# Tuning a nanobody against a bacterial PPC domain-containing protein

The starting design is a nanobody of 116 residues, modelled against a bacterial PPC domain-containing protein.

Target sequence: MIHMGVCEVTVSSGQSIKETLSAYIQQQGWESVYLCGAVGSVIDCAFTAPIENQLPLRTLSTPCHDAAELLSFTGEIMKRERMDPALAAVYSDKTSPLFIHIHASVATAGGHVMGGGLVDGKAFRSVRIFLIPLES

Starting nanobody: QVQLVESGGGLVRTGGSLRLSCAASGSILKDSWVKWYRQAPGLQREWIATIYTGGSVSYASSVEGRFTGSRENEETVYLYLNNLEPEDTAVYYCEVIVLDTDDYYWGQGTQVTVSS

A model of the two together, with the target as the first chain:
């Protein structure tokens, strides 16, 4: 399947990145979405990462309270019923109607970089997100 | 075992106010984000607000200026609902995301009903 266009979602200052995406995708009724990237500034982010070099995976989330520049942003979003059942069993947000899987990195003052699985965060000035709806 | 309980819902007239609370056993709210959602029958859940560990709050545009979230202590978070309208009628839920364990908790919800 070939998609000929890229959609854009703008997250306004102070708005949740993940919740804005969730609402937009639910409004569109899309079953599956690829997140191509995003550009903007963010604040109050948190990132999850593994804390052990073995399975089963244990993770923790690290907050990034400071304003930061968004460096990378990719992922996948799909309706929960489309998830692999094994993945659904371990996905931490058991009540979300969407599986939202975003990896991101940011730079704070002094050029310090951090990232991981995005828990959420706010747009600082704005964030423009580029995405492709996928069929079936 | 962690218990998460919403309370403070009820029946109010248009223009009225309520204070919802999200209470958790232990001190799990100390290192947690608290999100508020609402859901009316037959509709998708709607994000309302996120209260971050530092105390800042983000709001959905539909409720900004009318609703206020605050962190009271390590066991309780409030959502103040002001100038309520019939369209605010829903079950209100809090979701707690414990950052240092990546555990998510979701309560049973509290009903808010706004009469004309």
């Amino acid at each position: 399947m070939i998609h000929m266009g890229v959609c854009e979602v703008t997250v306004s200052s102070g708005q949740s990145i993940k919740e804005t995406l969730s609402a937009y995708i639910q409004q569109q009724g899309w079953e599956s979405v690829y997140l191509c990237g995003a550009v903007g500034s963010v604040i109050d982010c948190a990132f999850t990462a593994p804390i052990e070099n073995q399975l089963p995976l244990r993770t923790l989330s690290t907050p990034c309270h400071d304003a930061a520049e968004l460096l990378s942003f990719t992922g996948e979003i799909m309706k929960r019923e489309r998830m692999d059942p094994a993945l659904a069993a371990v996905y931490s947000d058991k009540t979300s109607p969407l599986f939202i899987h975003i990896h991101a990195s940011v730079a704070t003052a002094g050029g310090h970089v951090m990232g991981g699985g995005l828990v959420d965060g706010k747009a600082f000035r704005s964030v423009r997100i580029f995405l492709i709806p996928l069929e079936s | 075992q962690v218990q998460l309980v919403e309370s403070g819902g009820g029946l109010v007239r248009t223009g009225g106010s309520l204070r919802l609370s999200c209470a958790a056993s232990g001190s799990i709210l100390k290192d947690s984000w608290v999100k508020w959602y609402r859901q009316a029958p037959g509709l998708q859940r709607e994000w309302i607000a996120t209260i971050y560990t530092g105390g800042s709050v983000s709001y959905a545009s539909s409720v900004e200026g009318r609703f206020t979230g605050s962190r009271e202590n390590e066991e309780t978070v409030y959502l103040y609902l002001n100038n309520l309208e019939p369209e605010d009628t829903a079950v209100y839920y809090c979701e707690v995301i414990v950052l240092d364990t990546d555990d998510y908790y979701w309560g049973q919800g509290t009903q808010v009903t706004v009469s004309s």

Numbering runs sequentially along each chain, rather than by an antibody scheme. All structures and effects here are computed, and none has been confirmed by experiment.

In the nanobody's CDR1, W33 rests against target C45, A46, V119 and D120, while K35 forms salt bridges with target E19 and D120. CDR2 faces target Q15, D44 and K122. CDR3 runs along target T59 to S61 and reaches S92 and D93. The framework joins in, with Y37 and W47 meeting target E19 and W106 touching target T95.

Every swap is in the nanobody. Each mutant is compared with the template, the best design up to that point.

## Y52D + S56D

What do two aspartates do in CDR2?

Prediction: affinity falls sharply. In the template, Y52 lies against target D44 and K122, and S56 hydrogen-bonds to both. The mutant has no reliable pose, so explanations are tentative, but it gives up an aromatic ring and puts negative charge near the acidic target D44.

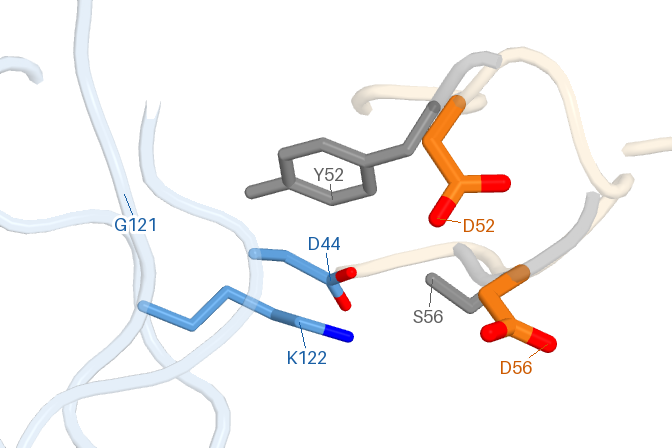
Y52D + S56D laid onto the template's pose near target D44, G121 and K122, with old side chains gray, new ones orange and target residues blue. Dashes in these pictures mark polar contacts in a single prediction; only those that persist from model to model count as bonds in the text.

## Y52W + G54R

What about tryptophan at 52 and arginine at 54?

Prediction: affinity rises sharply, and this mutant becomes the template. W52 keeps the contact with target K122 and trades D44 for S16, D120 and G121, while S56 loses its bond to target D44. R54, like the glycine before it, only grazes target H65. The broader ring looks like the source of the gain, though the swaps cannot be separated.

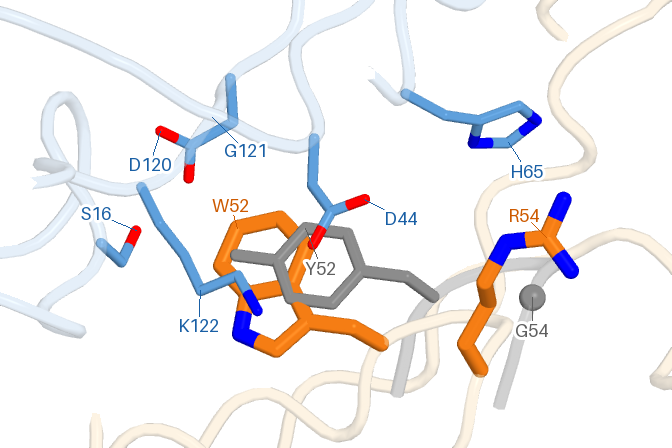
Y52W + G54R with target S16, D44, H65, D120, G121 and K122.

## I28V + D102L

Does a smaller residue at 28 with a nonpolar one at 102 matter?

Prediction: affinity holds about level, and the template stays. Neither residue at 28 contacts the target steadily. D102 now touches only target T48, and leucine adds S61 and V119 with no clear benefit.

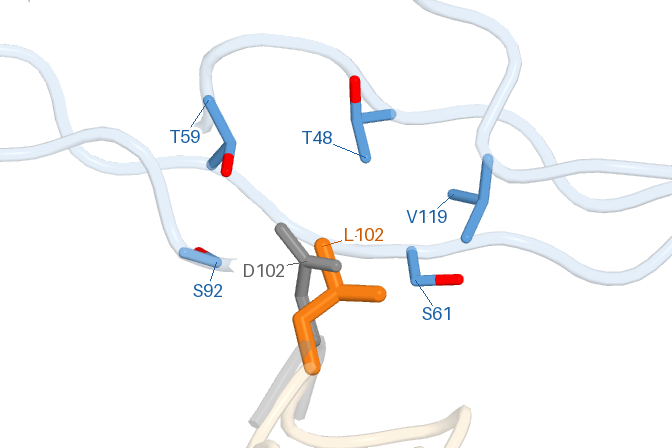
D102L with target T48, T59, S61, S92 and V119.

## T53V + D103E

How do two conservative swaps fare?

Prediction: there is little change in affinity, so neither is kept. Threonine and valine at 53 both just brush target H65, and neither acid at 103 finds a steady partner. These side chains seem peripheral.

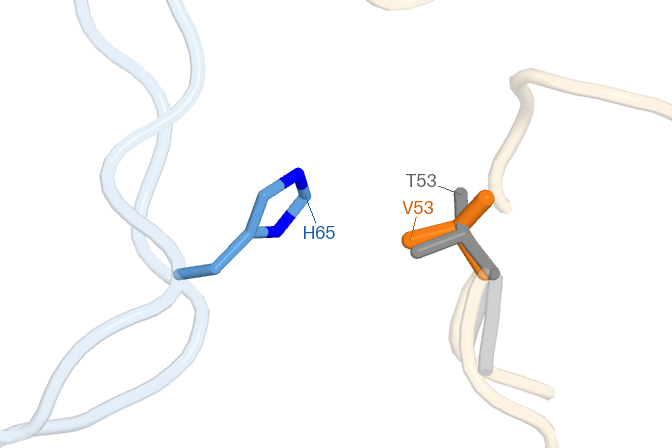
T53V beside target H65.

## S32A + D102Y

What happens with alanine at 32 and tyrosine at 102?

Prediction: affinity rises, and both swaps enter the template. Position 32 has no steady target contact before or after. Where D102 met only target T48, Y102 spreads across T48, L60, S61, S92 and V119. A ring with a polar tip plausibly suits this mix of nonpolar and hydroxyl-bearing residues, although S32A may contribute indirectly.

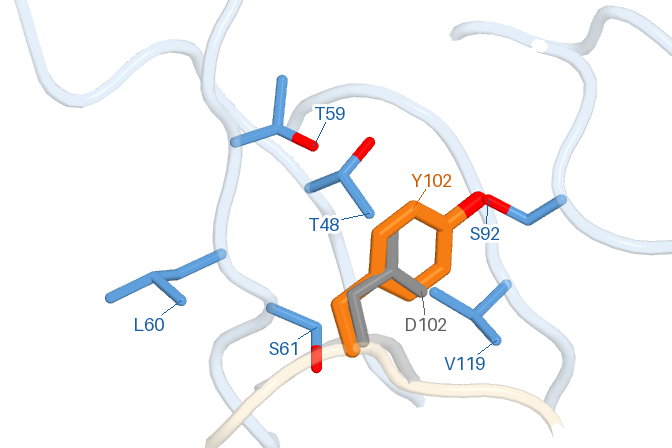
D102Y with target T48, T59, L60, S61, S92 and V119.

## Y102F + Y104R

Can phenylalanine and arginine stand in for the CDR3 tyrosines?

Prediction: affinity falls. Lacking the hydroxyl, F102 keeps target T48, S61 and V119 but loses L60 and S92. R104 retains the tyrosine's contacts with target S92 and D93 and hydrogen-bonds to S92, yet brings positive charge close to target K18. Nanobody W106 also leaves target T95. Either swap could be responsible.

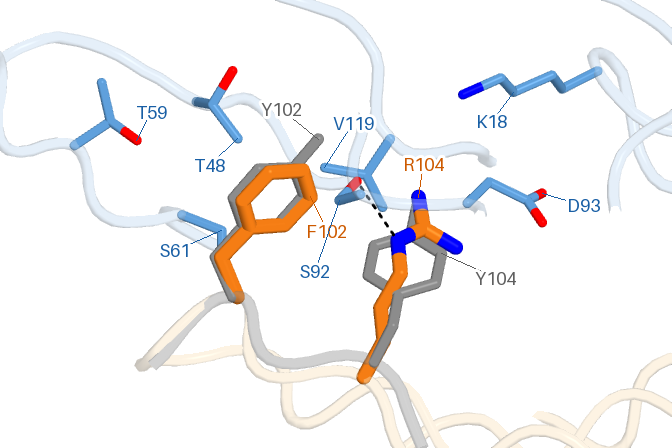
Y102F + Y104R with target K18, T48, S61, S92, D93 and V119.

## R54G + D100E

What if 54 returns to glycine and the acid at 100 grows longer?

Prediction: affinity drops steeply. In the current template, R54 has settled against target H65, hydrogen-bonding to its backbone and forming a salt bridge with target D44. Glycine loses all of this. D100 only skims target L60 and S61, and E100 has no steady contact, so the missing arginine is the likelier cause.

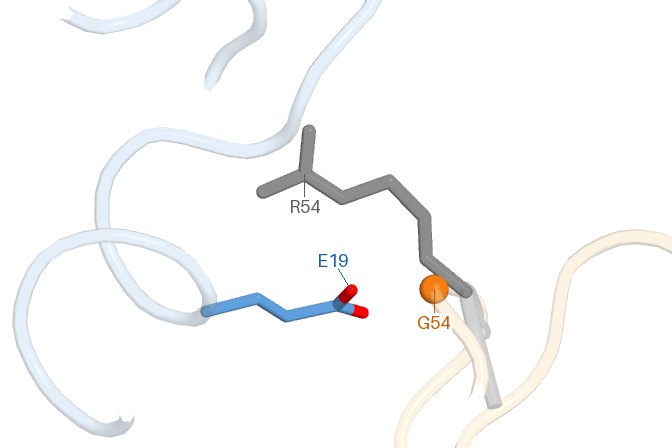
R54G, with the old binder laid onto the new pose and target E19 drawn.

## S56K + Y102G

How does lysine at 56 combine with glycine at 102?

Prediction: a large fall in affinity. S56 hydrogen-bonds to target K122, whereas the like-charged K56 hardly reaches it. G102 replaces the tyrosine's broad contact with a backbone hydrogen bond to target S61. Framework Q44 and R45 also lose their hydrogen bonds to target Q26.

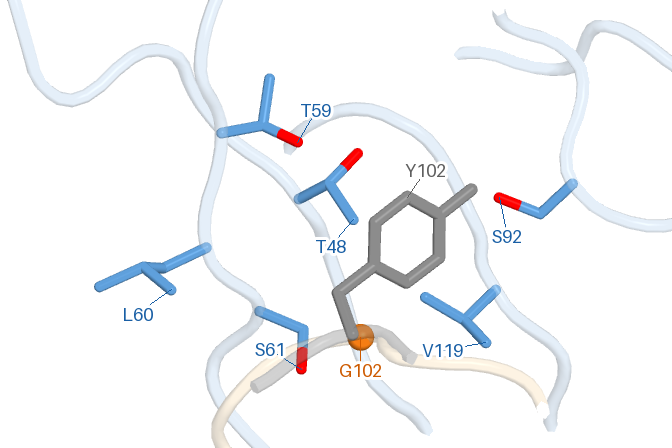
Y102G with target T48, T59, L60, S61, S92 and V119.

## K35Q + Y102L

What comes of glutamine at 35 and leucine at 102?

Prediction: affinity falls a long way, and the pose becomes uncertain. Neutral glutamine cannot reproduce the salt bridges from K35 to target E19 and D120. Leucine also replaces the wide-reaching Y102, but it performed about like aspartate earlier, which casts more suspicion on the lost charge.

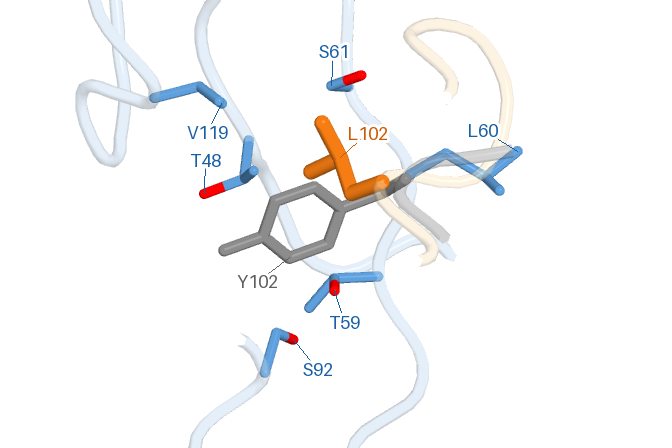
Y102L laid onto the template's pose near target T48, L60, S61, S92 and V119.

## T50S + Y104L

Does trimming positions 50 and 104 make a difference?

Prediction: affinity is far lower, with no dependable pose. T50 only brushes target S16 and E19, while Y104 lies against target S92 and D93. Leucine may suit that polar patch poorly, but the template's contacts cannot settle which swap matters.

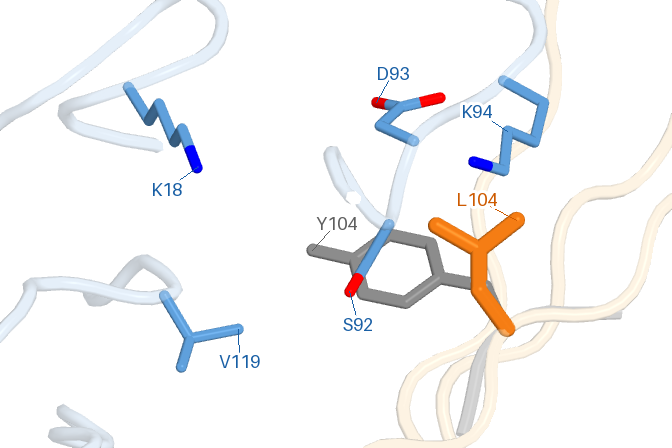
Y104L laid onto the template's pose near target K18, S92, D93, K94 and V119.

## R54S + D100W

What do serine at 54 and tryptophan at 100 bring?

Prediction: affinity falls heavily, and the model cannot place the nanobody with confidence. Serine lacks the charge and reach that R54 uses at target D44 and H65, which fits the result with glycine. Tryptophan adds bulk where D100 merely skirts target L60 and S61, and may share the blame.

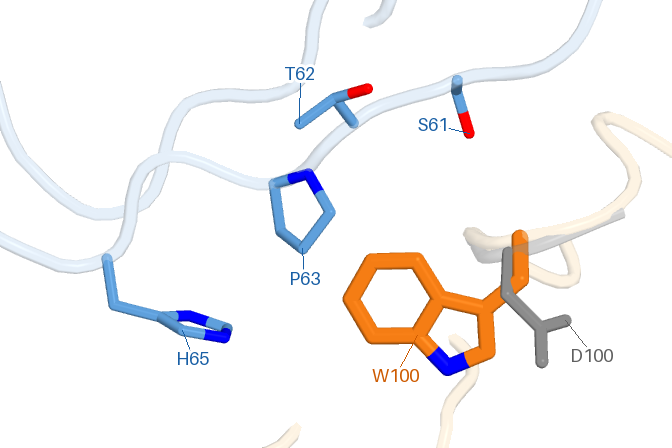
D100W laid onto the template's pose near target S61, T62, P63 and H65.

## Y102T + Y104R

How does threonine at 102 pair with arginine at 104?

Prediction: affinity falls. T102 reaches target T48 and S61 but gives up L60, S92 and V119. R104 hydrogen-bonds to target S92 and this time forms a salt bridge with D93, though it remains close to target K18. The framework's bonds to target Q26 disappear. An added salt bridge need not mean a better design.

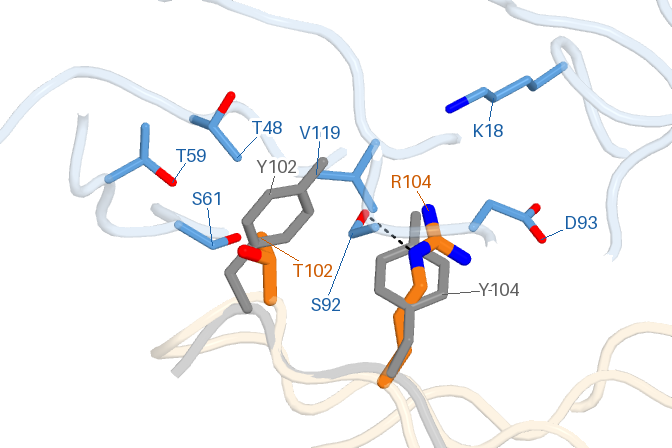
Y102T + Y104R with target K18, T48, S61, S92, D93 and V119.

## S58I + Y59W

What does extra bulk do at the end of CDR2?

Prediction: affinity declines sharply, and the pose is unreliable. In the template, S58 hydrogen-bonds to the backbone of target G14 and touches Q15, while the Y59 backbone bonds to target Q15. Isoleucine has no hydroxyl, and either larger side chain might disturb this close approach.

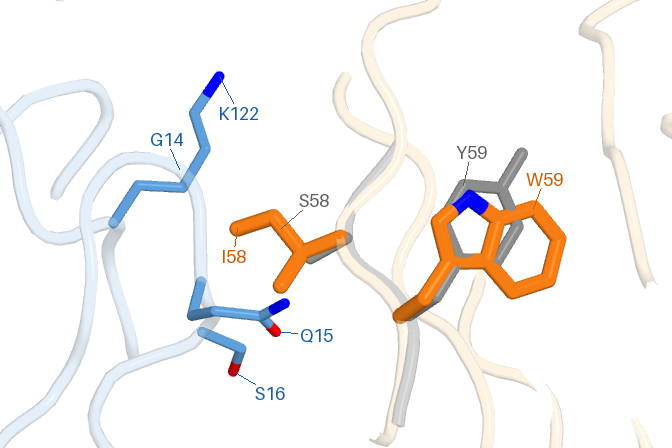
S58I + Y59W laid onto the template's pose near target G14, Q15, S16 and K122.

## W33F + Y104S

What follows from a smaller ring at 33 and serine at 104?

Prediction: affinity falls by a wide margin. F33 keeps target A46, V119 and D120 but misses C45, and S104 keeps target S92 but misses D93. Nanobody L99 gains contact with target A46, while the framework loses its bonds to target Q26. Reduced coverage at both swapped sites is a plausible cause.

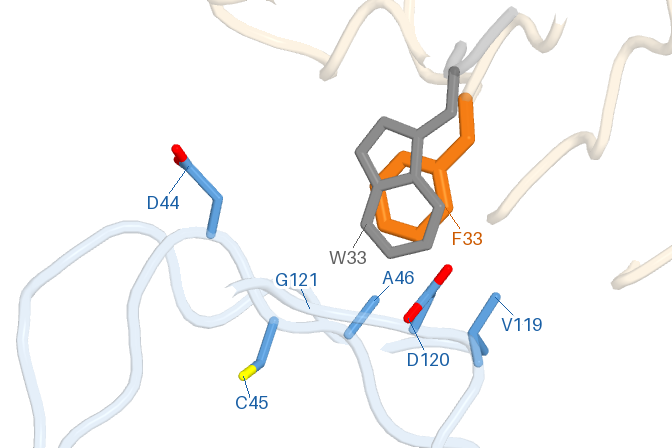
W33F with target D44, C45, A46, V119, D120 and G121.

## W52R + Y104R

How do arginines fare at 52 and 104?

Prediction: a steep loss of affinity, with no trustworthy pose. The swaps remove the rings lying against target S16 and D120 to K122, and against target S92 and D93. Other mutants carrying R104 fell less, which points tentatively to position 52, where a flexible, charged chain may be a poor substitute for a flat ring.

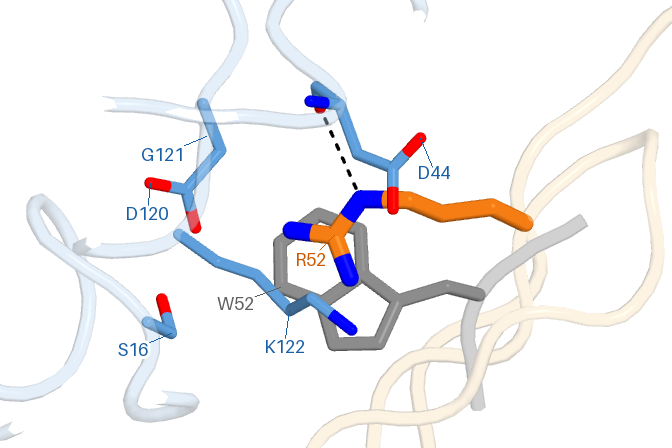
W52R with target S16, D44, D120, G121 and K122.

## Y59H + E95Y

What is the effect of histidine at 59 and tyrosine at 95?

Prediction: affinity goes down. H59 preserves the backbone bond to target Q15. Y95 removes the like-charge pairing of E95 with target D93, but loses the hydrogen bond to target T95 and only grazes S92 and D93. Framework contacts with target Q26 are lost too. Relieving the apparent repulsion may cost more than it returns.

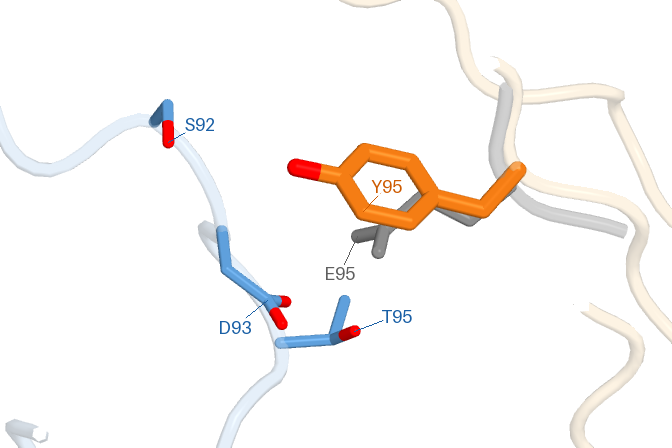
E95Y with target S92, D93 and T95.

## L99F + Y102F

What about two phenylalanines in CDR3?

Prediction: affinity falls. F99 touches target A46 but loses the backbone hydrogen bond that L99 makes to target S61. F102 again misses target L60 and S92. Both mutants with F102 fare worse, which suggests a role for the tyrosine hydroxyl without isolating it.

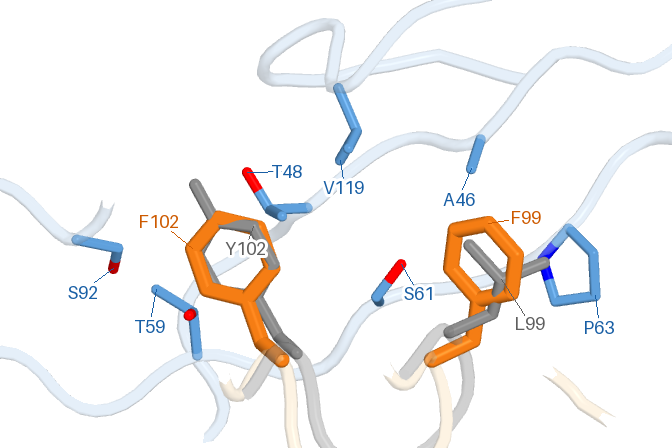
L99F + Y102F with target A46, T48, S61, P63, S92 and V119.

## What this target wants

The best design carries S32A + Y52W + G54R + D102Y. Its interface is modelled with confidence, and its predicted affinity is far above that of the start.

Final nanobody: QVQLVESGGGLVRTGGSLRLSCAASGSILKDAWVKWYRQAPGLQREWIATIWTRGSVSYASSVEGRFTGSRENEETVYLYLNNLEPEDTAVYYCEVIVLDTYDYYWGQGTQVTVSS

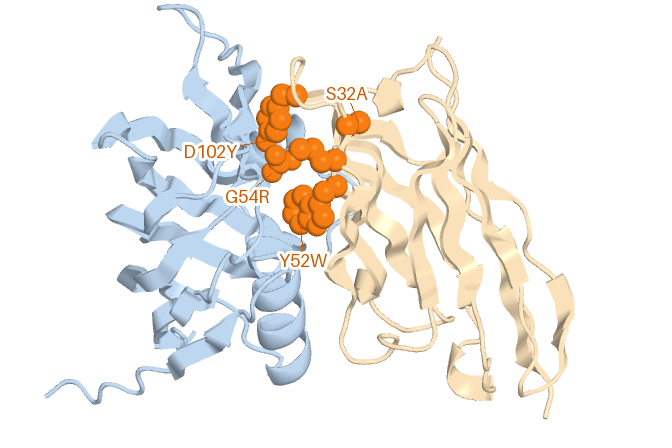
The final complex, with the target pale blue, the nanobody pale orange and side chains that differ from the start as orange spheres.

Because swaps came in pairs, preferences at single positions are inferences. The predictions favor broad aromatic side chains on the nanobody: W33 over target C45, A46, V119 and D120; W52 against target S16 and D120 to K122; Y102 spanning target T48, L60, S61, S92 and V119; and Y104 at target S92 and D93.

They also favor positive charge facing the target's acids, with K35 at target E19 and D120 and R54 at target D44. Small polar serines at 56 and 58 supply hydrogen bonds to target K122 and G14, as E95 does to target T95. Framework Y37, Q44, R45, W47 and W106 support the interface, though none was varied.

The swaps to avoid, on these predictions, are those that shrink or replace the four aromatics, remove the charge at 35 or 54, put charge at 52 or 56, or add bulk at 58 and 59.